The target is an HRDC domain-containing protein from Deinococcus, and the sequence used here may represent just one domain of it. The binding site comprises a stretch running from S-A-Y-V through a proline to an asparagine and a serine, together with a second patch where a glycine-rich loop enters a helix bearing charged side chains. The binder is a helical miniprotein of 93 residues. Every structure and every effect on binding described here is computed by a prediction model, not measured.

Target sequence: MPPPPSRARAKNTAILDRLRGSPLAASPLLAAEAGPPPNPDAAPQVAEALRELRRELSRESGHSAYVVYPNSALEALAQAQPRTLGALRGVPGLGEKRIAAYGERIVNAVNTALGD

Starting binder sequence: DDFDFNFEFSEDFDSETDLMDMAISALEEASELKVDKKAQKKLKKEIRKIFKKGGVKNKKQLSKAFKKLKKKVPKEFRKLLAKIFADLEKLLD

Computed backbone of the complex, before any changes:
Amino acid sequence: MPPPPSRARAKNTAILDRLRGSPLAASPLLAAEAGPPPNPDAAPQVAEALRELRRELSRESGHSAYVVYPNSALEALAQAQPRTLGALRGVPGLGEKRIAAYGERIVNAVNTALGD
Amino acid sequence: DDFDFNFEFSEDFDSETDLMDMAISALEEASELKVDKKAQKKLKKEIRKIFKKGGVKNKKQLSKAFKKLKKKVPKEFRKLLAKIFADLEKLLD
């Protein structure tokens, strides 16, 4: 039995990509990364998981949430849905130091939110 | 797992865009509960204008951007902006 992500992928991705494929909201380069294209239906779940993770990292570090990563980076992560550390390198707002500090936890949170 | 203040973000800051985005995010968090959406939208526009025009990549440029923005925002946001910019300046040390 195929996993739920492939079913959601087939049903809604084509329509939502067309409606949400505005040049500012979804980068074609991020969509062209390895693996299946991001699932717009899952973007709210991923965003919520990343918001919760940011809250945890903020508490652990004592830094404000926006220093951990700004809302624009959070949104880009929710759109790109990177499943590997390598996929993080294409996400705006995620440079080498954030990837080194938080990258594994970000990828884990994305995979968990997507049903792993 | 301690987040160290000595952690430099210069390689993570691809441009003034990253600092701009942090300032906007901090404003969004702080003003969603207490401020009209129109006032927030105007303030975000002013932040973008200052950062795009100025090219903000170091502490000195950030301080100049803050001084310009401080003159253009409602007084009730000045304390918040001061805190945000102080936090951002520490990242550029």

The starting design is the first running best. Each candidate is made from the running best and compared with it.

## Candidate 1: positions 11 and 26

The binder receives E11->L and A26->V. E11, in helix 1, lies against target K97, and A26, in helix 2, rests on target Y66. For binding to the target, the pair is predicted to be detrimental, and it is dropped.

The model cannot place this variant with confidence. Branched valine may crowd the Y66 ring, while leucine gives up a charge complementary to K97, but the two effects cannot be separated.

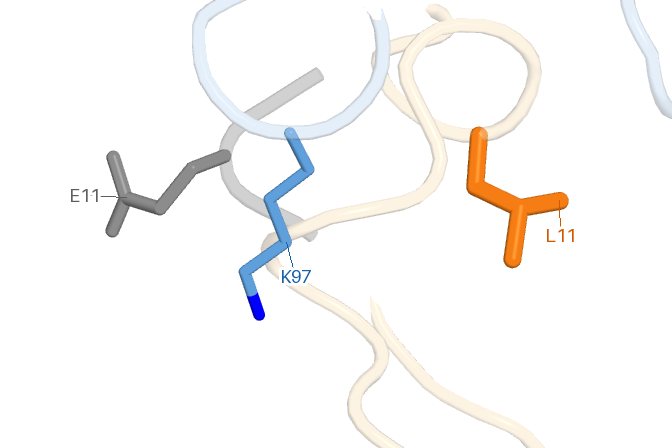
E11->L near target K97, with the designs superposed and the old side chain in gray, the new one in orange and target residues in blue. Only one of the repeated predictions is pictured each time, with dashes for its possible hydrogen bonds; the discussion ignores those that don't recur across predictions.

## Candidate 2: positions 11 and 26 again

The same residues, which touch target K97 and Y66, now undergo E11->S and A26->G. By the prediction, these changes may render the binder far more potent at binding the target, and this candidate becomes the running best.

S11 has no persistent contact, and G26 only grazes Y66. The binder shifts: its K83 gains a hydrogen bond to target S64, and its D87 settles against Y66. Meanwhile, binder F5 leaves target H63 and binder D12 leaves K97. Removing the methyl group at 26 plausibly lets helices 2 and 5 fit better around the tyrosine, although S11 may contribute too.

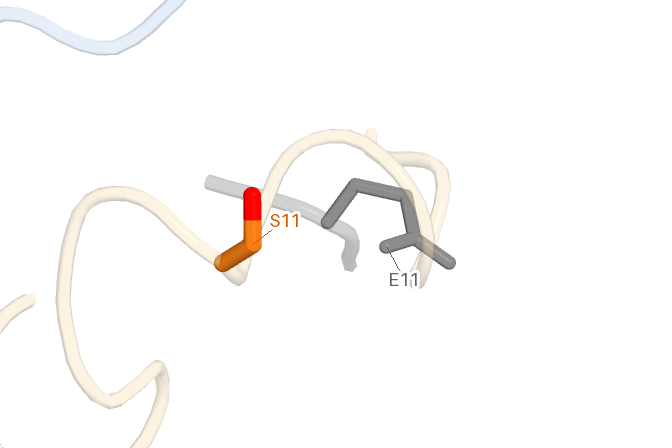
E11->S with the designs superposed and no target residue near enough to draw.

## Candidate 3: positions 25 and 91

The changes are S25->W and L91->M. Binder S25 fits against target P70 and N71 and hydrogen-bonds to the N71 backbone, while L91, in helix 5, contacts target V67. Versus the running best, this variant is predicted to be much the weaker binder.

No reliable pose emerges. The likelier cause is tryptophan, which lacks the serine hydroxyl and needs far more room, though methionine is not tested alone.

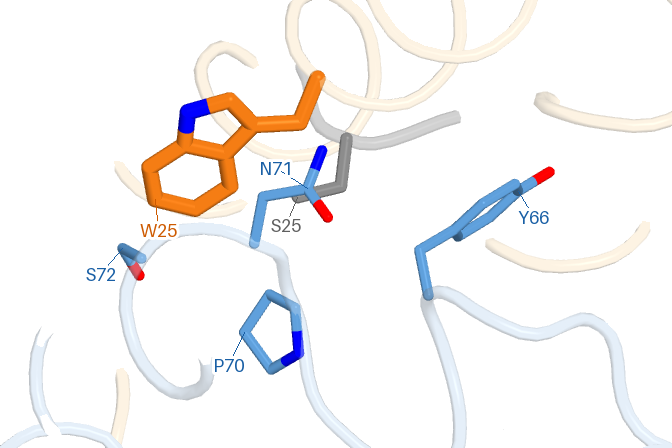
S25->W beside target Y66, P70, N71 and S72.

## Candidate 4: positions 22, 28 and 87

This candidate combines M22->L, E28->L and D87->V. Binder M22 nestles among target Y66, V67 and P70. E28 hydrogen-bonds to target N71, and D87 hydrogen-bonds to S64 and Y66 while lying against the latter. Against the target, this form performs far worse than the running best in the model.

Its placement is uncertain. Two hydrogen-bonding carboxylates become hydrocarbon, and a flexible methionine becomes a branched leucine, any of which could spoil the fit.

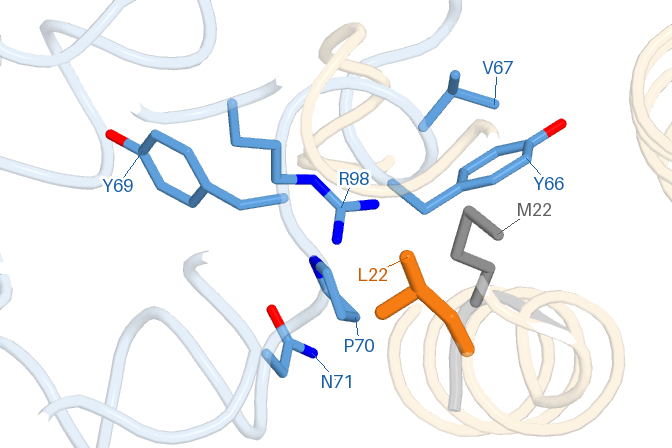
M22->L near target Y66, V67, Y69, P70, N71 and R98, with the designs superposed.

## Candidate 5: positions 26, 84 and 87

G26->A, I84->L and D87->N all border target Y66. Binder G26 skims it, I84 leans on it, and D87 bonds to both it and S64. For binding to the target, the combination is predicted to be strongly detrimental.

The model finds no dependable pose, although each change is conservative. Alanine at 26 is compatible with the starting pose, so it is unlikely to be the whole explanation. The surroundings of Y66 seem sensitive to small differences in shape or charge.

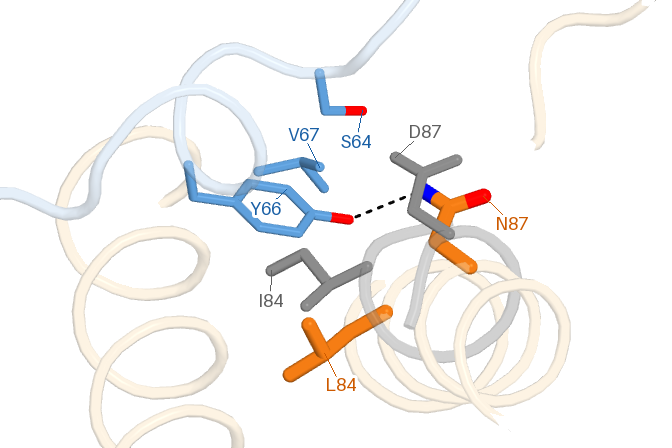
D87->N and I84->L beside target S64, Y66 and V67.

## Candidate 6: positions 1 and 5

D1->S and F5->Y alter the binder's N-terminal end. D1 has no lasting target contact, and F5 brushes target K97. In the model, the pair may render the binder more potent than the running best, and both changes are carried forward.

S1 now lightly touches target S61, and Y5 hydrogen-bonds to K97 through its own backbone. Since that bond does not use the added hydroxyl, the gain may reflect a small repositioning of the chain, to which either change could contribute.

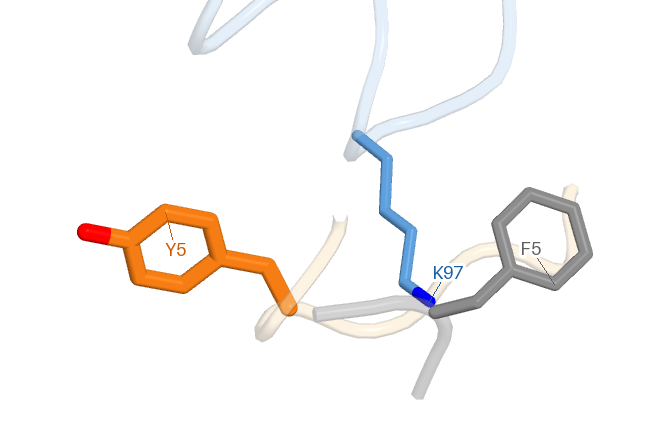
F5->Y near target K97, with the designs superposed.

## Candidate 7: positions 7, 8 and 44

The changes are F7->Y, E8->M and K44->S. Binder F7 just reaches target K97, whereas E8 and the helix 3 residue K44 make no regular contact. Versus the running best, this variant is expected to be a far weaker binder.

The pose moves, M8 lies against target R98, and neither Y7 nor S44 engages the target. These contacts do not explain so large a loss, but they show that a new contact need not mean a better design.

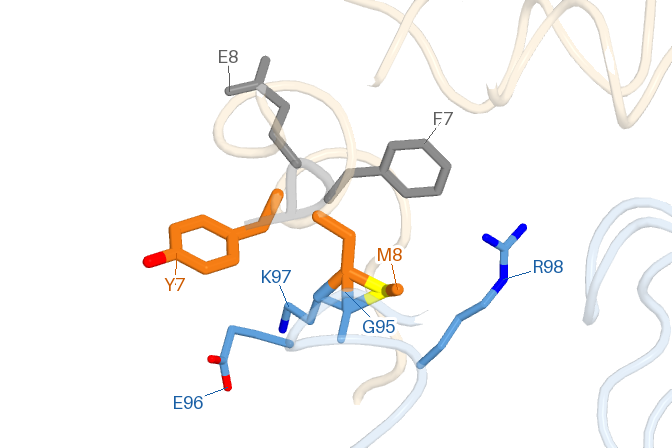
F7->Y and E8->M near target G95, E96, K97 and R98, with the designs superposed.

## Candidate 8: positions 3, 11 and 74

F3->E, S11->D and P74->D each add a negative charge to the binder. S11 grazes target R89, while F3 and the loop residue P74 have no stable contact. Against the target, this form is predicted to perform worse than the running best.

In a shifted pose, D11 sits close to target E96, and E3 and D74 remain unengaged. Repulsion between the two carboxylates is a reasonable explanation, though the other changes could affect the binder's own structure.

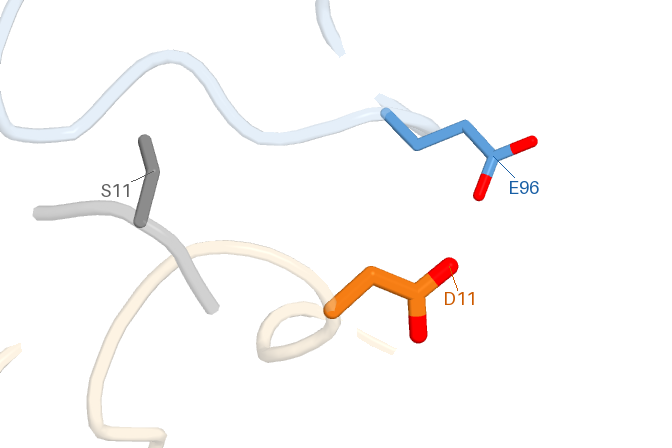
S11->D near target E96, with the designs superposed.

## Candidate 9: positions 2 and 84

This candidate carries D2->P and I84->Q. Binder D2 holds no steady contact, and I84 rests on target Y66. For binding to the target, the pair is computed to be highly detrimental.

The model gives no trustworthy arrangement. Polar glutamine is probably a poor substitute for isoleucine against an aromatic ring, and proline may also disturb the start of helix 1.

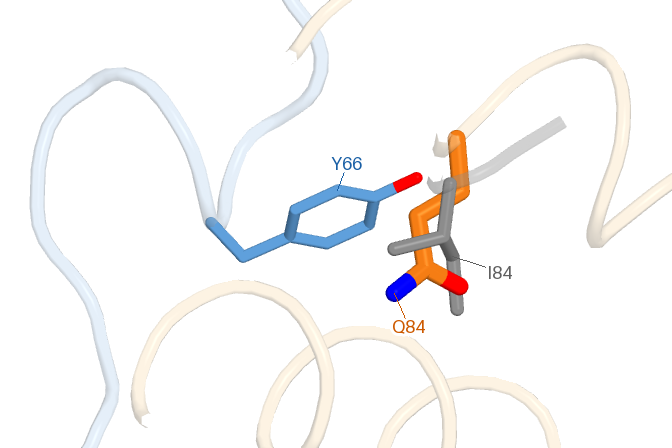
I84->Q beside target Y66.

## Candidate 10: positions 3, 22 and 26

The binder receives F3->M, M22->Y and G26->A. F3 has no consistent partner, M22 touches target Y66, V67 and P70, and G26 lies at the edge of Y66. The prediction is that these changes may render the binder much less potent than the running best.

The complex is not confidently defined. A rigid tyrosine may fail to follow the surface that methionine fits, and alanine adds bulk one helical turn away.

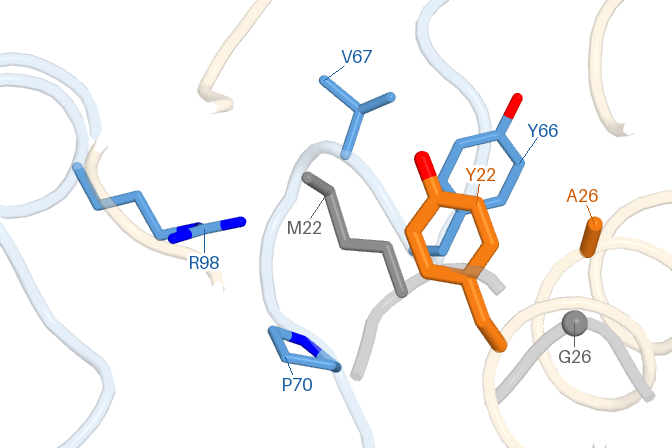
M22->Y and G26->A beside target Y66, V67, P70 and R98.

## Candidate 11: positions 8 and 89

E8->L and E89->M replace two binder glutamates, in helices 1 and 5, that have no steady contact with the target. Versus the running best, this variant is probably the weaker binder, according to the model.

The pose shifts, leaving L8 in slight contact with target K97 and M89 without a partner. The added hydrophobic surface finds little to cover, but the contacts offer no clear cause for the decline.

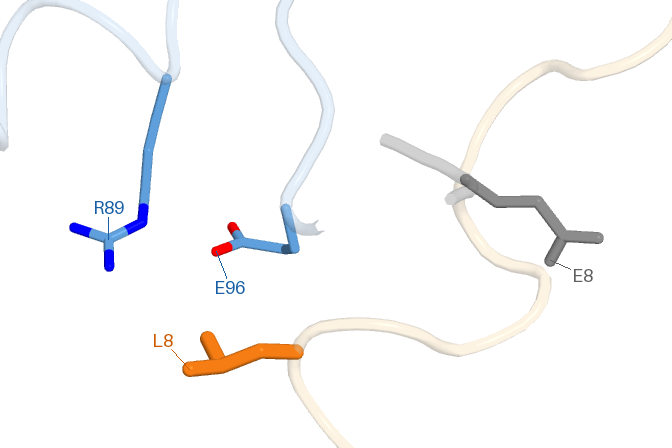
E8->L near target R89 and E96, with the designs superposed.

## Candidate 12: positions 22 and 25

M22->F and S25->D alter the middle of helix 2. Binder M22 contacts target Y66, V67 and P70, and S25 contacts P70 and bonds to the N71 backbone. Against the target, this form is expected to perform far worse than the running best.

No convincing pose is found. Phenylalanine may fit poorly where methionine bends into place, and aspartate brings a charge that is costly to bury and cannot donate a hydrogen bond as serine can.

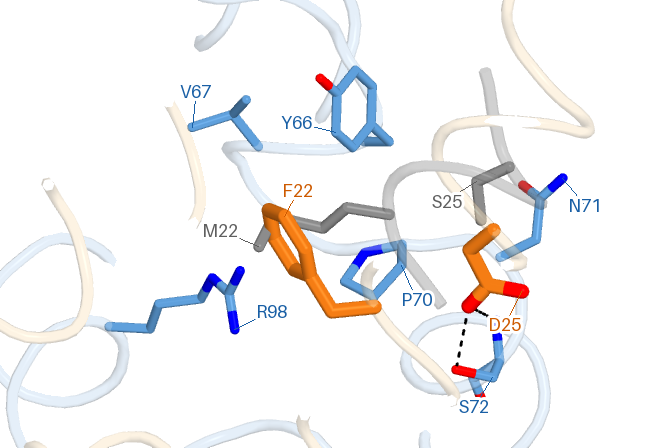
S25->D and M22->F beside target Y66, V67, P70, N71, S72 and R98.

## Candidate 13: positions 12, 28 and 29

The changes are D12->Y, E28->R and E29->N. Binder D12 has no persistent contact at this stage, E28 hydrogen-bonds to target N71, and E29 brushes A65 and Y66. For binding to the target, the set is predicted to be severely detrimental.

The binder's position becomes uncertain. Arginine cannot accept a hydrogen bond as E28 can, which may matter at N71, but three negative charges also disappear at once.

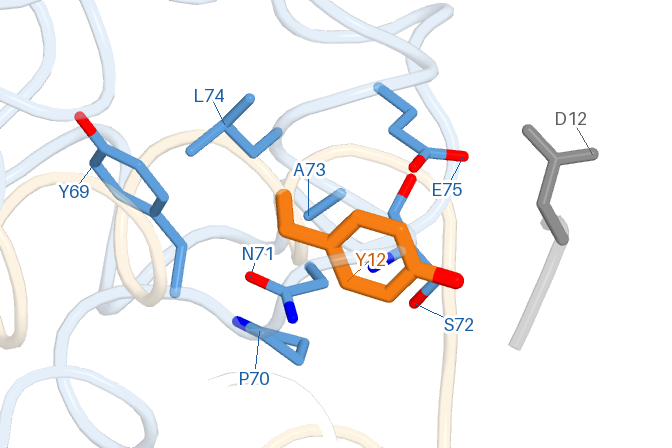
D12->Y near target Y69, P70, N71, S72, A73, L74 and E75, with the designs superposed.

## Candidate 14: positions 13, 18 and 25

This candidate combines F13->Q, D18->N and S25->E. The binder's loop residue F13 lies on target P92 and G93, D18 forms a salt bridge with R98, and S25 fits against P70 and N71. As modelled, the changes may render the binder far less potent than the running best.

The model settles on no pose. An aromatic contact, an ion pair and a small hydroxyl side chain are replaced together, so there are three plausible causes.

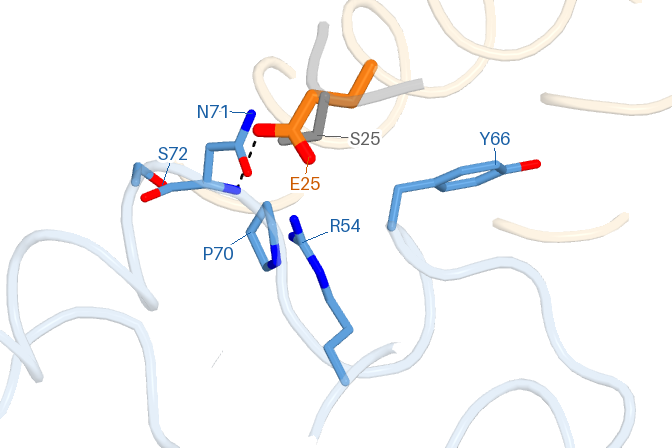
S25->E beside target R54, Y66, P70, N71 and S72.

## Candidate 15: positions 18, 83 and 87

D18->W, K83->Y and D87->L replace three charged binder residues. D18 pairs with target R98, K83 hydrogen-bonds to S64, and D87 bonds to S64 and Y66. Versus the running best, this variant is predicted to bind much more weakly.

There is no well-supported pose. Bulky, largely nonpolar side chains presumably cannot stand in for this network of polar contacts.

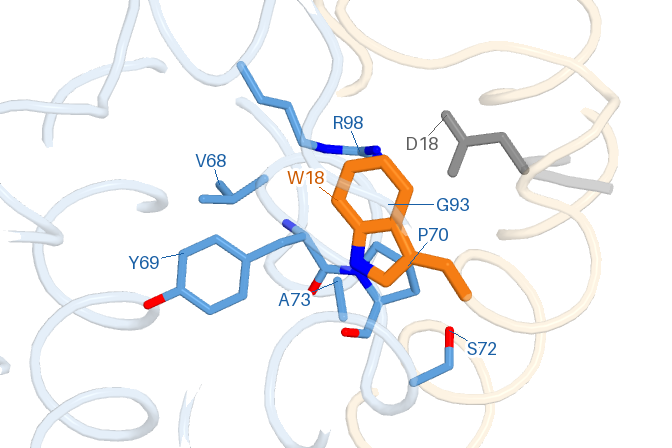
D18->W near target V68, Y69, P70, S72, A73, G93 and R98, with the designs superposed.

## Candidate 16: positions 8, 29 and 91

The binder receives E8->M, E29->D and L91->T. E8 has no regular contact, E29 grazes target A65 and Y66, and L91 lies against V67. Against the target, this form performs better than the running best in the prediction, and all three changes are kept.

The pose adjusts. D29 lightly touches N71 as well as A65 and Y66, T91 retains the V67 contact, and M8 has no steady partner. The shorter side chains at 29 and 91 may ease the fit, but no change is isolated. E8->M also appears in candidate 7, so it evidently does not decide the outcome alone.

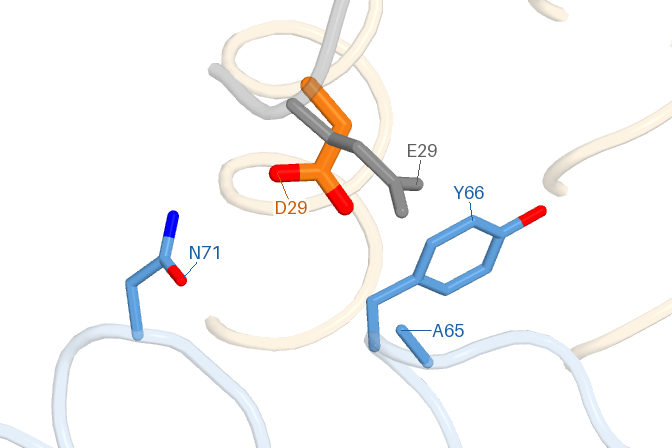
E29->D beside target A65, Y66 and N71.

## Candidate 17: positions 17 and 89

T17->N and E89->M affect binder residues in helices 2 and 5 that make no lasting target contact. For binding to the target, the pair is predicted to be detrimental, and it is not kept.

Neither new residue engages the target, so contacts do not account for the result. E89->M is shared with candidate 11, which also falls behind, hinting at an indirect role for this glutamate.

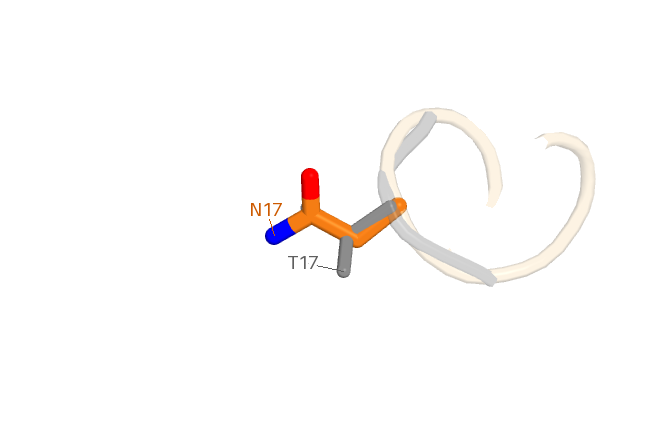
T17->N, with no target residue near enough to draw.

## The resulting design

Candidate 16 is the best design overall. It carries D1->S, F5->Y, E8->M, E11->S, A26->G, E29->D and L91->T, is predicted to bind far better than the starting design, and has a confidently modelled interface.

Final binder sequence: SDFDYNFMFSSDFDSETDLMDMAISGLEDASELKVDKKAQKKLKKEIRKIFKKGGVKNKKQLSKAFKKLKKKVPKEFRKLLAKIFADLEKTLD

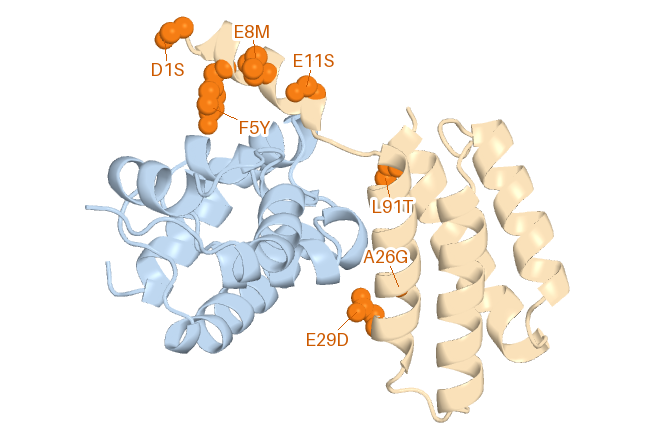
The whole final complex, with the target in pale blue, the binder in pale orange and side chains that differ from the start as orange spheres.

## What the target wants

The predictions favor a close fit of binder helices 2 and 5 around target Y66, V67 and P70. Flexible M22 touches all three, hydrophobic I84 covers Y66, and threonine suffices at 91 against V67. Small residues are favored nearby: glycine at 26, and serine at 25, where it bonds to the N71 backbone.

Polar side chains border this core. Binder D87 bonds to target S64 and Y66, E28 to N71 and D21 to S72, while D18 pairs with R98. At the second patch, the binder's aromatic F9 lies on E96 and F13 on G93 and G95.

The predictions argue against branched or aromatic replacements for M22, large or acidic residues at 25, added bulk at 26, a polar residue at 84, loss of the carboxylates at 18, 28 and 87, and a negative charge close to target E96. Because every candidate combines several changes, these preferences are inferences. The predicted gains come from modest changes around the edge of the interface that leave its central contacts in place.